A tyrosine set between a glycine and a proline stands out on one loop of the target, an 8-oxo-dGTP diphosphatase from Pseudomonadota. The binder is a 115-residue nanobody directed at this loop-rich site. All structures and binding outcomes described here are computed rather than measured.

Target sequence: MVDHDFGGAKIALLYGGEVLVYLRDEKSGIPWPGCWDLPGGGREGDETPLACVQRETQEEFGIGVSAHQVLWQQRYAGIQPGYPPTWFMVGEITPAQIAAIRFGAEGQRWQMMPVGEFIQHPQGITHLRQRLAGYLERR

Starting nanobody: QLQLVESGGGLVQAGGSMRLSCAASRNFRIYGWGWHRQAPGKQRELVAKIVRGSTDYADSVKGRFTISRDNTKNTVYLQMNSLKVEDTAVYYCAAFLAQDEGPYWGQGTQVTVSS

Numbering is sequential along each chain and follows no antibody scheme. In the starting design, which is the first lead, binder Y31, F96 and A98 lie against that tyrosine, target Y83. Binder R26 and R29 in CDR1 pair with target carboxylates, while binder Y104 and W105 meet the target loop from G29 to P31.

The predicted binding call for G102F is a loss. Binder G102 in CDR3 only grazes target P31, and with phenylalanine there the complex cannot be placed reliably. The loop may need glycine's small size or backbone freedom, but there are no new contacts to judge by.

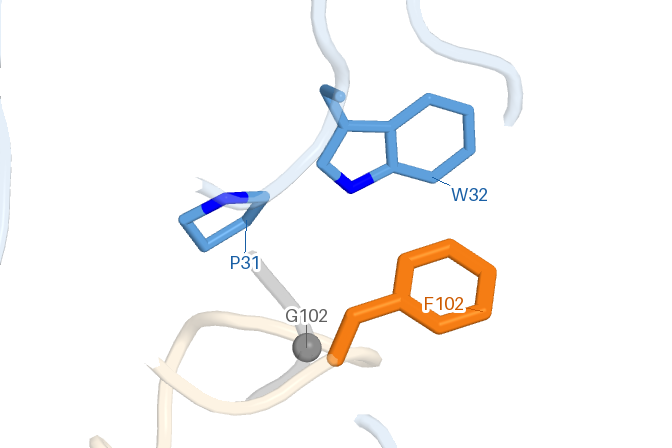
G102F beside target P31 and W32, with the old side chain in gray, the new one in orange and target residues in blue. Each close-up shows one of several predicted models, with close polar atoms joined by dashes; the description keeps to bonds found in a majority of the models.

For the Q99T variant, the interface is predicted to bind about as well as in the current lead. Binder Q99 in CDR3 sits loosely among target G7, G8, G41, G42, I79 and T86, whereas threonine rests on G42. Trading several glancing contacts for a closer one appears to be an even exchange, and Q99 stays.

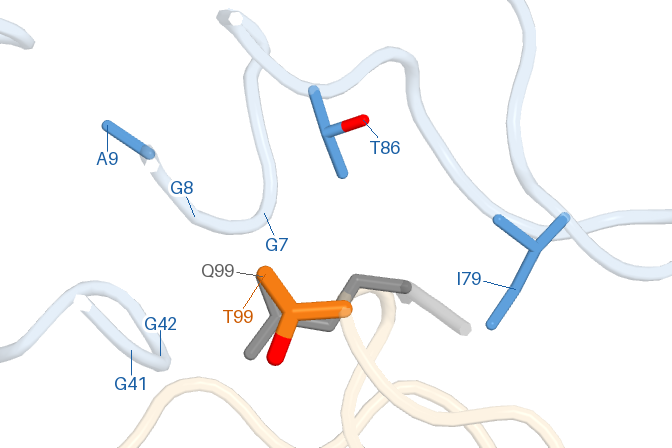
Q99T among target G7, G8, A9, G41, G42, I79 and T86.

Swapping in N27Y is expected to leave the nanobody a weaker binder. Binder N27 in CDR1 makes a backbone-to-backbone hydrogen bond with target G45, while the tyrosine variant has no dependable binding geometry. Asparagine tolerates backbone angles that most residues disfavor, so it may help shape this loop. The edit is dropped.

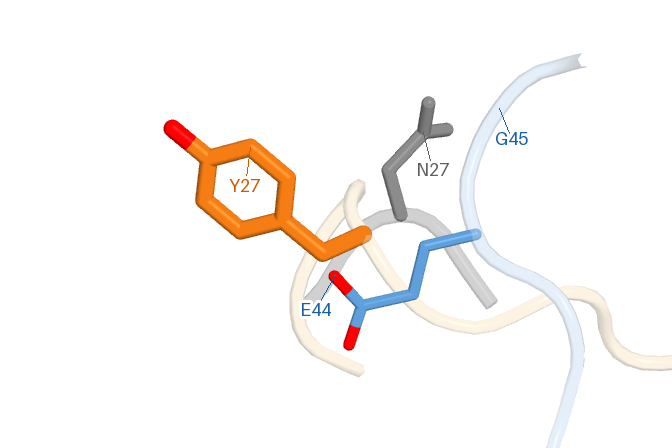
N27Y near target E44 and G45.

Y31D reads as a gain in predicted affinity. Binder Y31 in CDR1 hydrogen-bonds to target D5 and the backbone of F6, and packs against Y83 and P84. Aspartate gives up those bonds but keeps the packing. Meanwhile, binder Q99 settles against target G8 and K10 and bonds to the backbone of A9, which suggests that the smaller residue lets CDR3 seat more closely. This variant becomes the current lead.

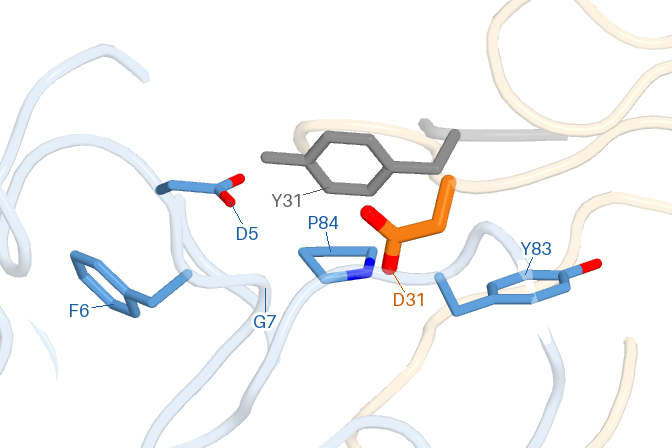
Y31D with target D5, F6, G7, Y83 and P84.

The computed verdict on D100E is neutral for binding. In the current lead, binder D100 in CDR3 lies against target P31, and its backbone hydrogen-bonds to target W32. The longer glutamate keeps the P31 contact and reaches target R24 for a salt bridge, but lacks the W32 bond. These changes plausibly cancel, and D100 is retained.

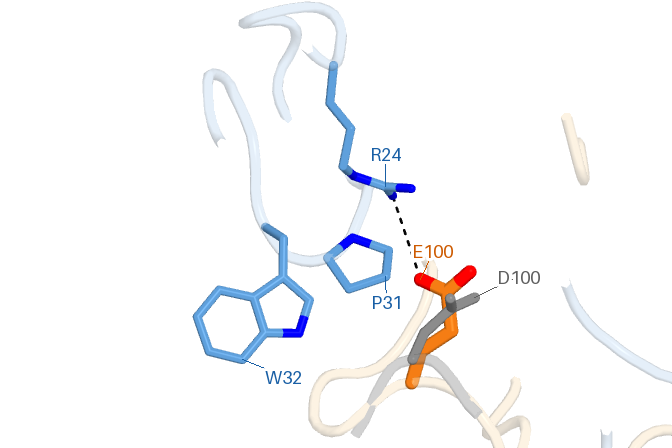
D100E with target R24, P31 and W32.

When it comes to G32R, modelled binding gets worse. Binder G32 in CDR1 just brushes target Y83, and arginine skims target Q80 through Y83 without a firm contact. Binder D31, V51 and A98 all lose their packing on Y83, and D31 approaches the like-charged target D5. Those costs apparently outweigh new contacts from binder D100 to target H127 and from binder E101 to target K10. The lead is unchanged.

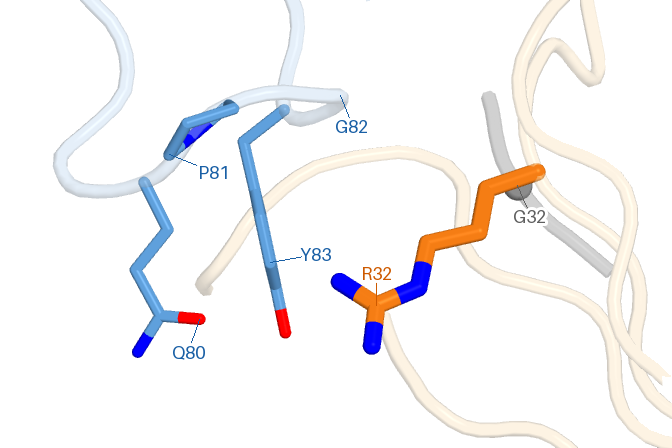
G32R beside target Q80, P81, G82 and Y83.

For R29M, the predicted binding call is a loss. Binder R29 in CDR1 forms a salt bridge with target D46 and a hydrogen bond to the backbone of G45. It also packs against target R43, despite their shared charge, and the two backbones hydrogen-bond. Methionine keeps only the R43 contacts. Removing the repulsion seems not to repay the lost polar bonds, so R29 stays.

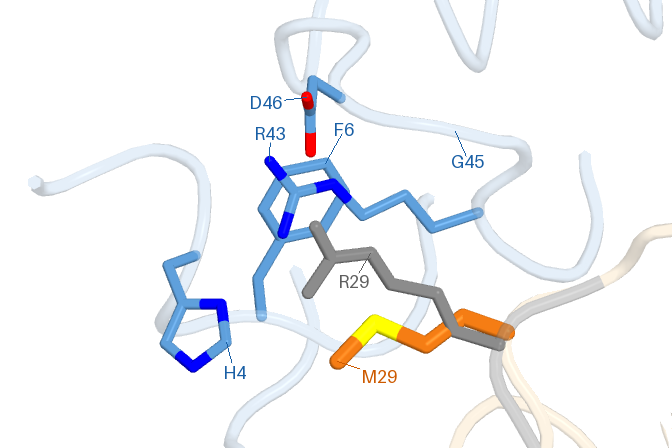
R29M with target H4, F6, R43, G45 and D46.

For the E101F variant, the interface is predicted to bind better. Binder E101 in CDR3 lies against target I79 and H127 and hydrogen-bonds to the histidine. Phenylalanine instead packs against target Q80 and Y83. An aromatic ring probably suits this partly nonpolar surface better than a carboxylate, which is costly to strip of water. E101F joins Y31D in the current lead.

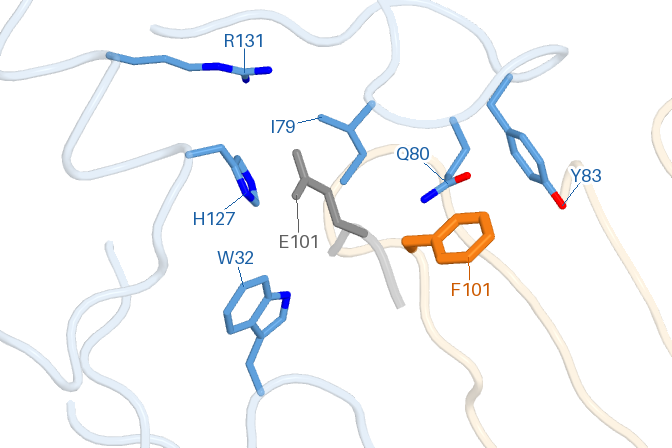
E101F among target W32, I79, Q80, Y83, H127 and R131.

Swapping in R29Y is expected to weaken binding. Like methionine, tyrosine preserves the packing and backbone bond with target R43 but loses the links to G45 and D46. Nearby, binder N27 loses its bond to target G45 and binder F28 leaves target G42. New contacts elsewhere, including binder Q1 with target D25, appear not to compensate. Both replacements point to a role for arginine's charged tip, and R29 is kept.

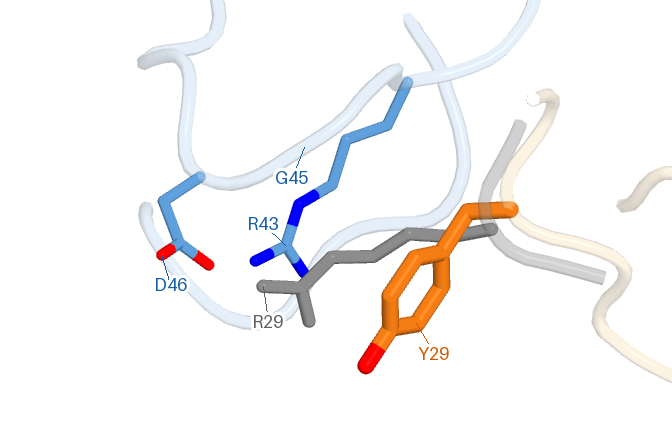
R29Y with target R43, G45 and D46.

G32K reads as a large loss in predicted affinity. Lysine, like the glycine it replaces, makes only marginal contact with target Y83, and the nanobody shifts on the target. Binder R29 exchanges target G45 and D46 for D5, binder D31 comes off Y83, and binder F101 meets target K10. Together with G32R, this suggests that a long, positive side chain fits poorly here. The edit is not kept.

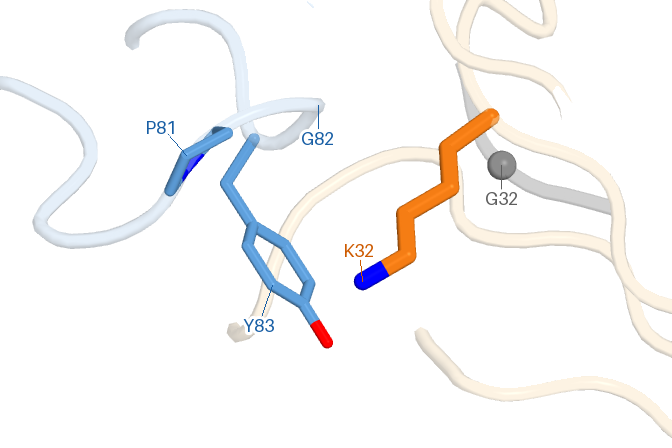
G32K beside target P81, G82 and Y83.

The computed verdict on Q99A is destabilizing for binding. In the current lead, binder Q99 packs against target G8, K10, G41 and T86, bonds to the backbone of A9, and uses its own backbone to bond to H127. Alanine retains only the G8 and G41 contacts, and binder F101 moves from target Q80 and Y83 to I79 and H127. A methyl group probably underfills the space, so Q99 stays. The neutral Q99T result belongs to a design in which glutamine is only loosely seated.

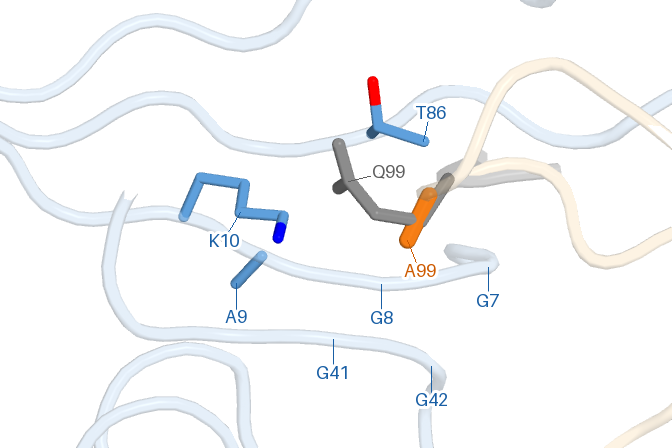
Q99A among target G7, G8, A9, K10, G41, G42 and T86.

With R26Y, modelled binding gets far worse. Binder R26 in CDR1 forms salt bridges with target E44 and E59, despite the nearby positive charge of target R55. Tyrosine finds no lasting contact, and binder N27, F28 and R29 lose interactions with target G45, G42 and R43, respectively. The arginine appears to anchor this whole stretch of CDR1, and it is retained.

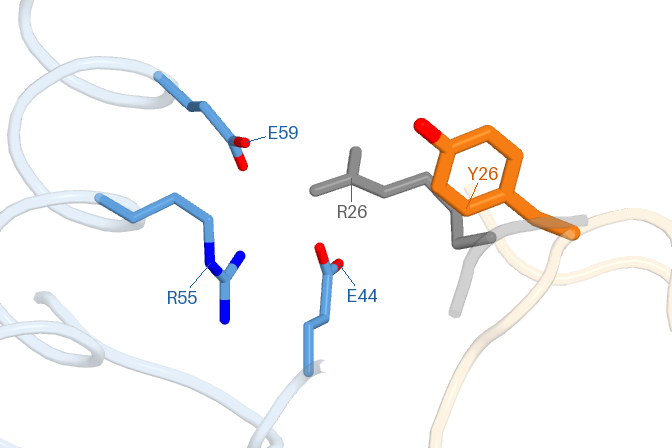
R26Y with target E44, R55 and E59.

The predicted binding call for A98L is a large loss. Binder A98 in CDR3 fits against target G7 and P84, whereas the leucine variant yields no trustworthy arrangement of the complex. A space between a glycine and a proline may admit a methyl group but not a branched chain, although crowding can only be inferred. The lead keeps A98.

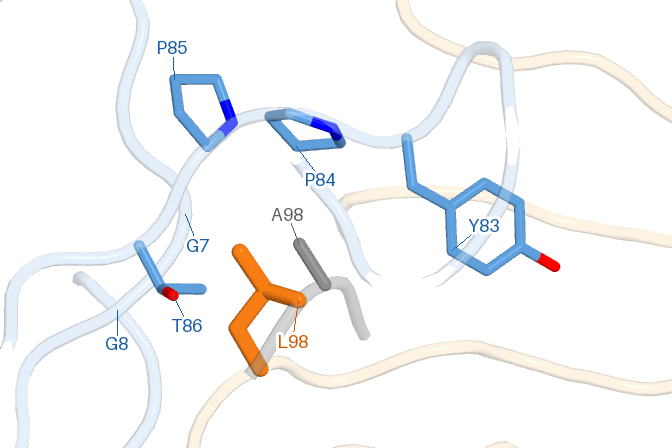
A98L among target G7, G8, Y83, P84, P85 and T86.

For the G32P variant, the interface is predicted to bind far better. Where glycine hardly reaches target Y83, proline packs against it. Binder R29 rearranges, giving up its packing on the like-charged target R43 for a salt bridge with D5 and contacts with G7 and P84, while binder N27 loses its bond to target G45. Unlike arginine or lysine, proline offers a compact nonpolar ring, which probably suits the tyrosine and may also stiffen CDR1. G32P is carried into the current lead.

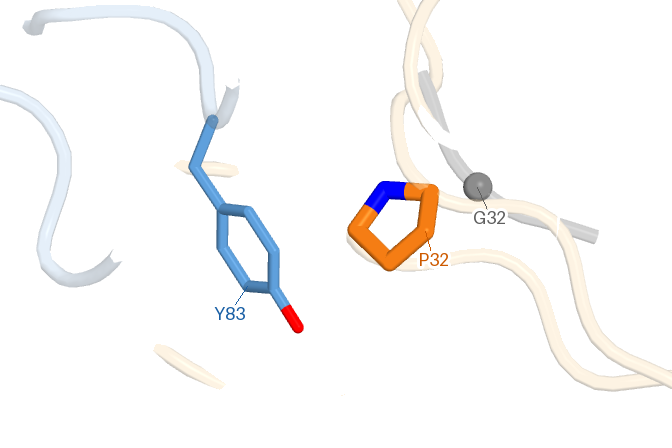
G32P beside target Y83.

Swapping in V51L is expected to leave the nanobody about as good a binder. At this CDR2 position, valine and leucine both rest on target G82 and Y83, so the extra carbon finds no new partner. Binder R29 also moves closer to the positive charge of target R43, with no evident cost. V51 stays.

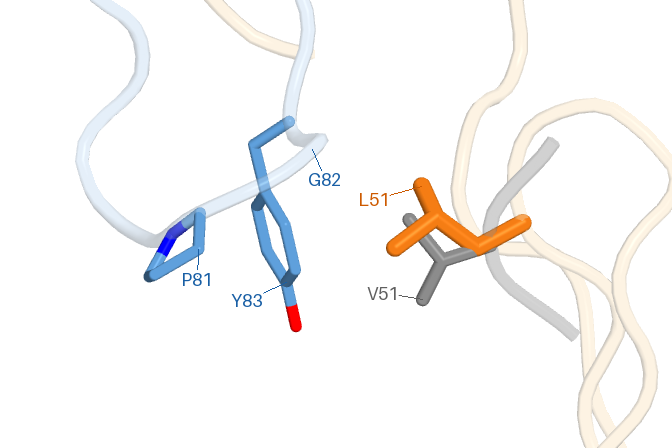
V51L with target P81, G82 and Y83.

The best design overall combines Y31D, G32P and E101F. Its interface is modelled with confidence, and it is predicted to bind far better than the starting nanobody.

Final sequence: QLQLVESGGGLVQAGGSMRLSCAASRNFRIDPWGWHRQAPGKQRELVAKIVRGSTDYADSVKGRFTISRDNTKNTVYLQMNSLKVEDTAVYYCAAFLAQDFGPYWGQGTQVTVSS

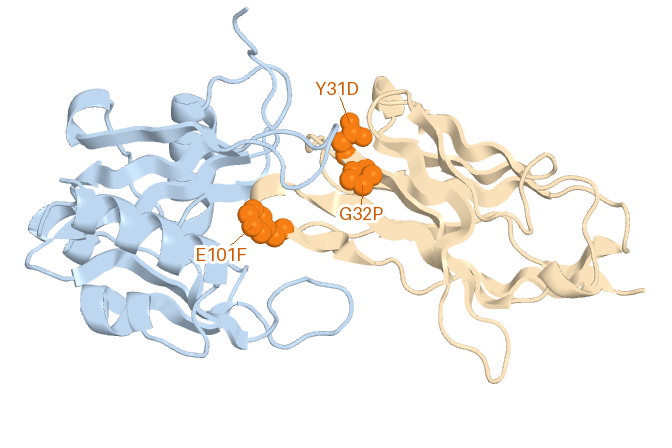
The whole final complex, with the target in pale blue, the binder in pale orange and the side chains from Y31D, G32P and E101F as orange spheres.

For this target, the predictions favor close, nonpolar packing around target Y83, supplied by binder P32, V51 and F96, with leucine also acceptable at position 51. Next to target P84, they prefer aspartate to tyrosine at binder position 31 and alanine to leucine at 98. In CDR3, they favor a glutamine at 99 that reaches target G8, K10 and G41, and an aromatic ring at 101, which in the final complex lies against target I79, H127 and R131. Either acidic residue serves at binder position 100.

The predictions also favor arginines facing the target's acidic residues: binder R26 for target E44 and E59, and binder R29 for target D46 or, in the final design, D5. They argue against replacing those arginines with uncharged side chains, trimming binder Q99 to alanine, placing a long positive side chain at binder position 32, or adding bulk at binder positions 27, 98 and 102.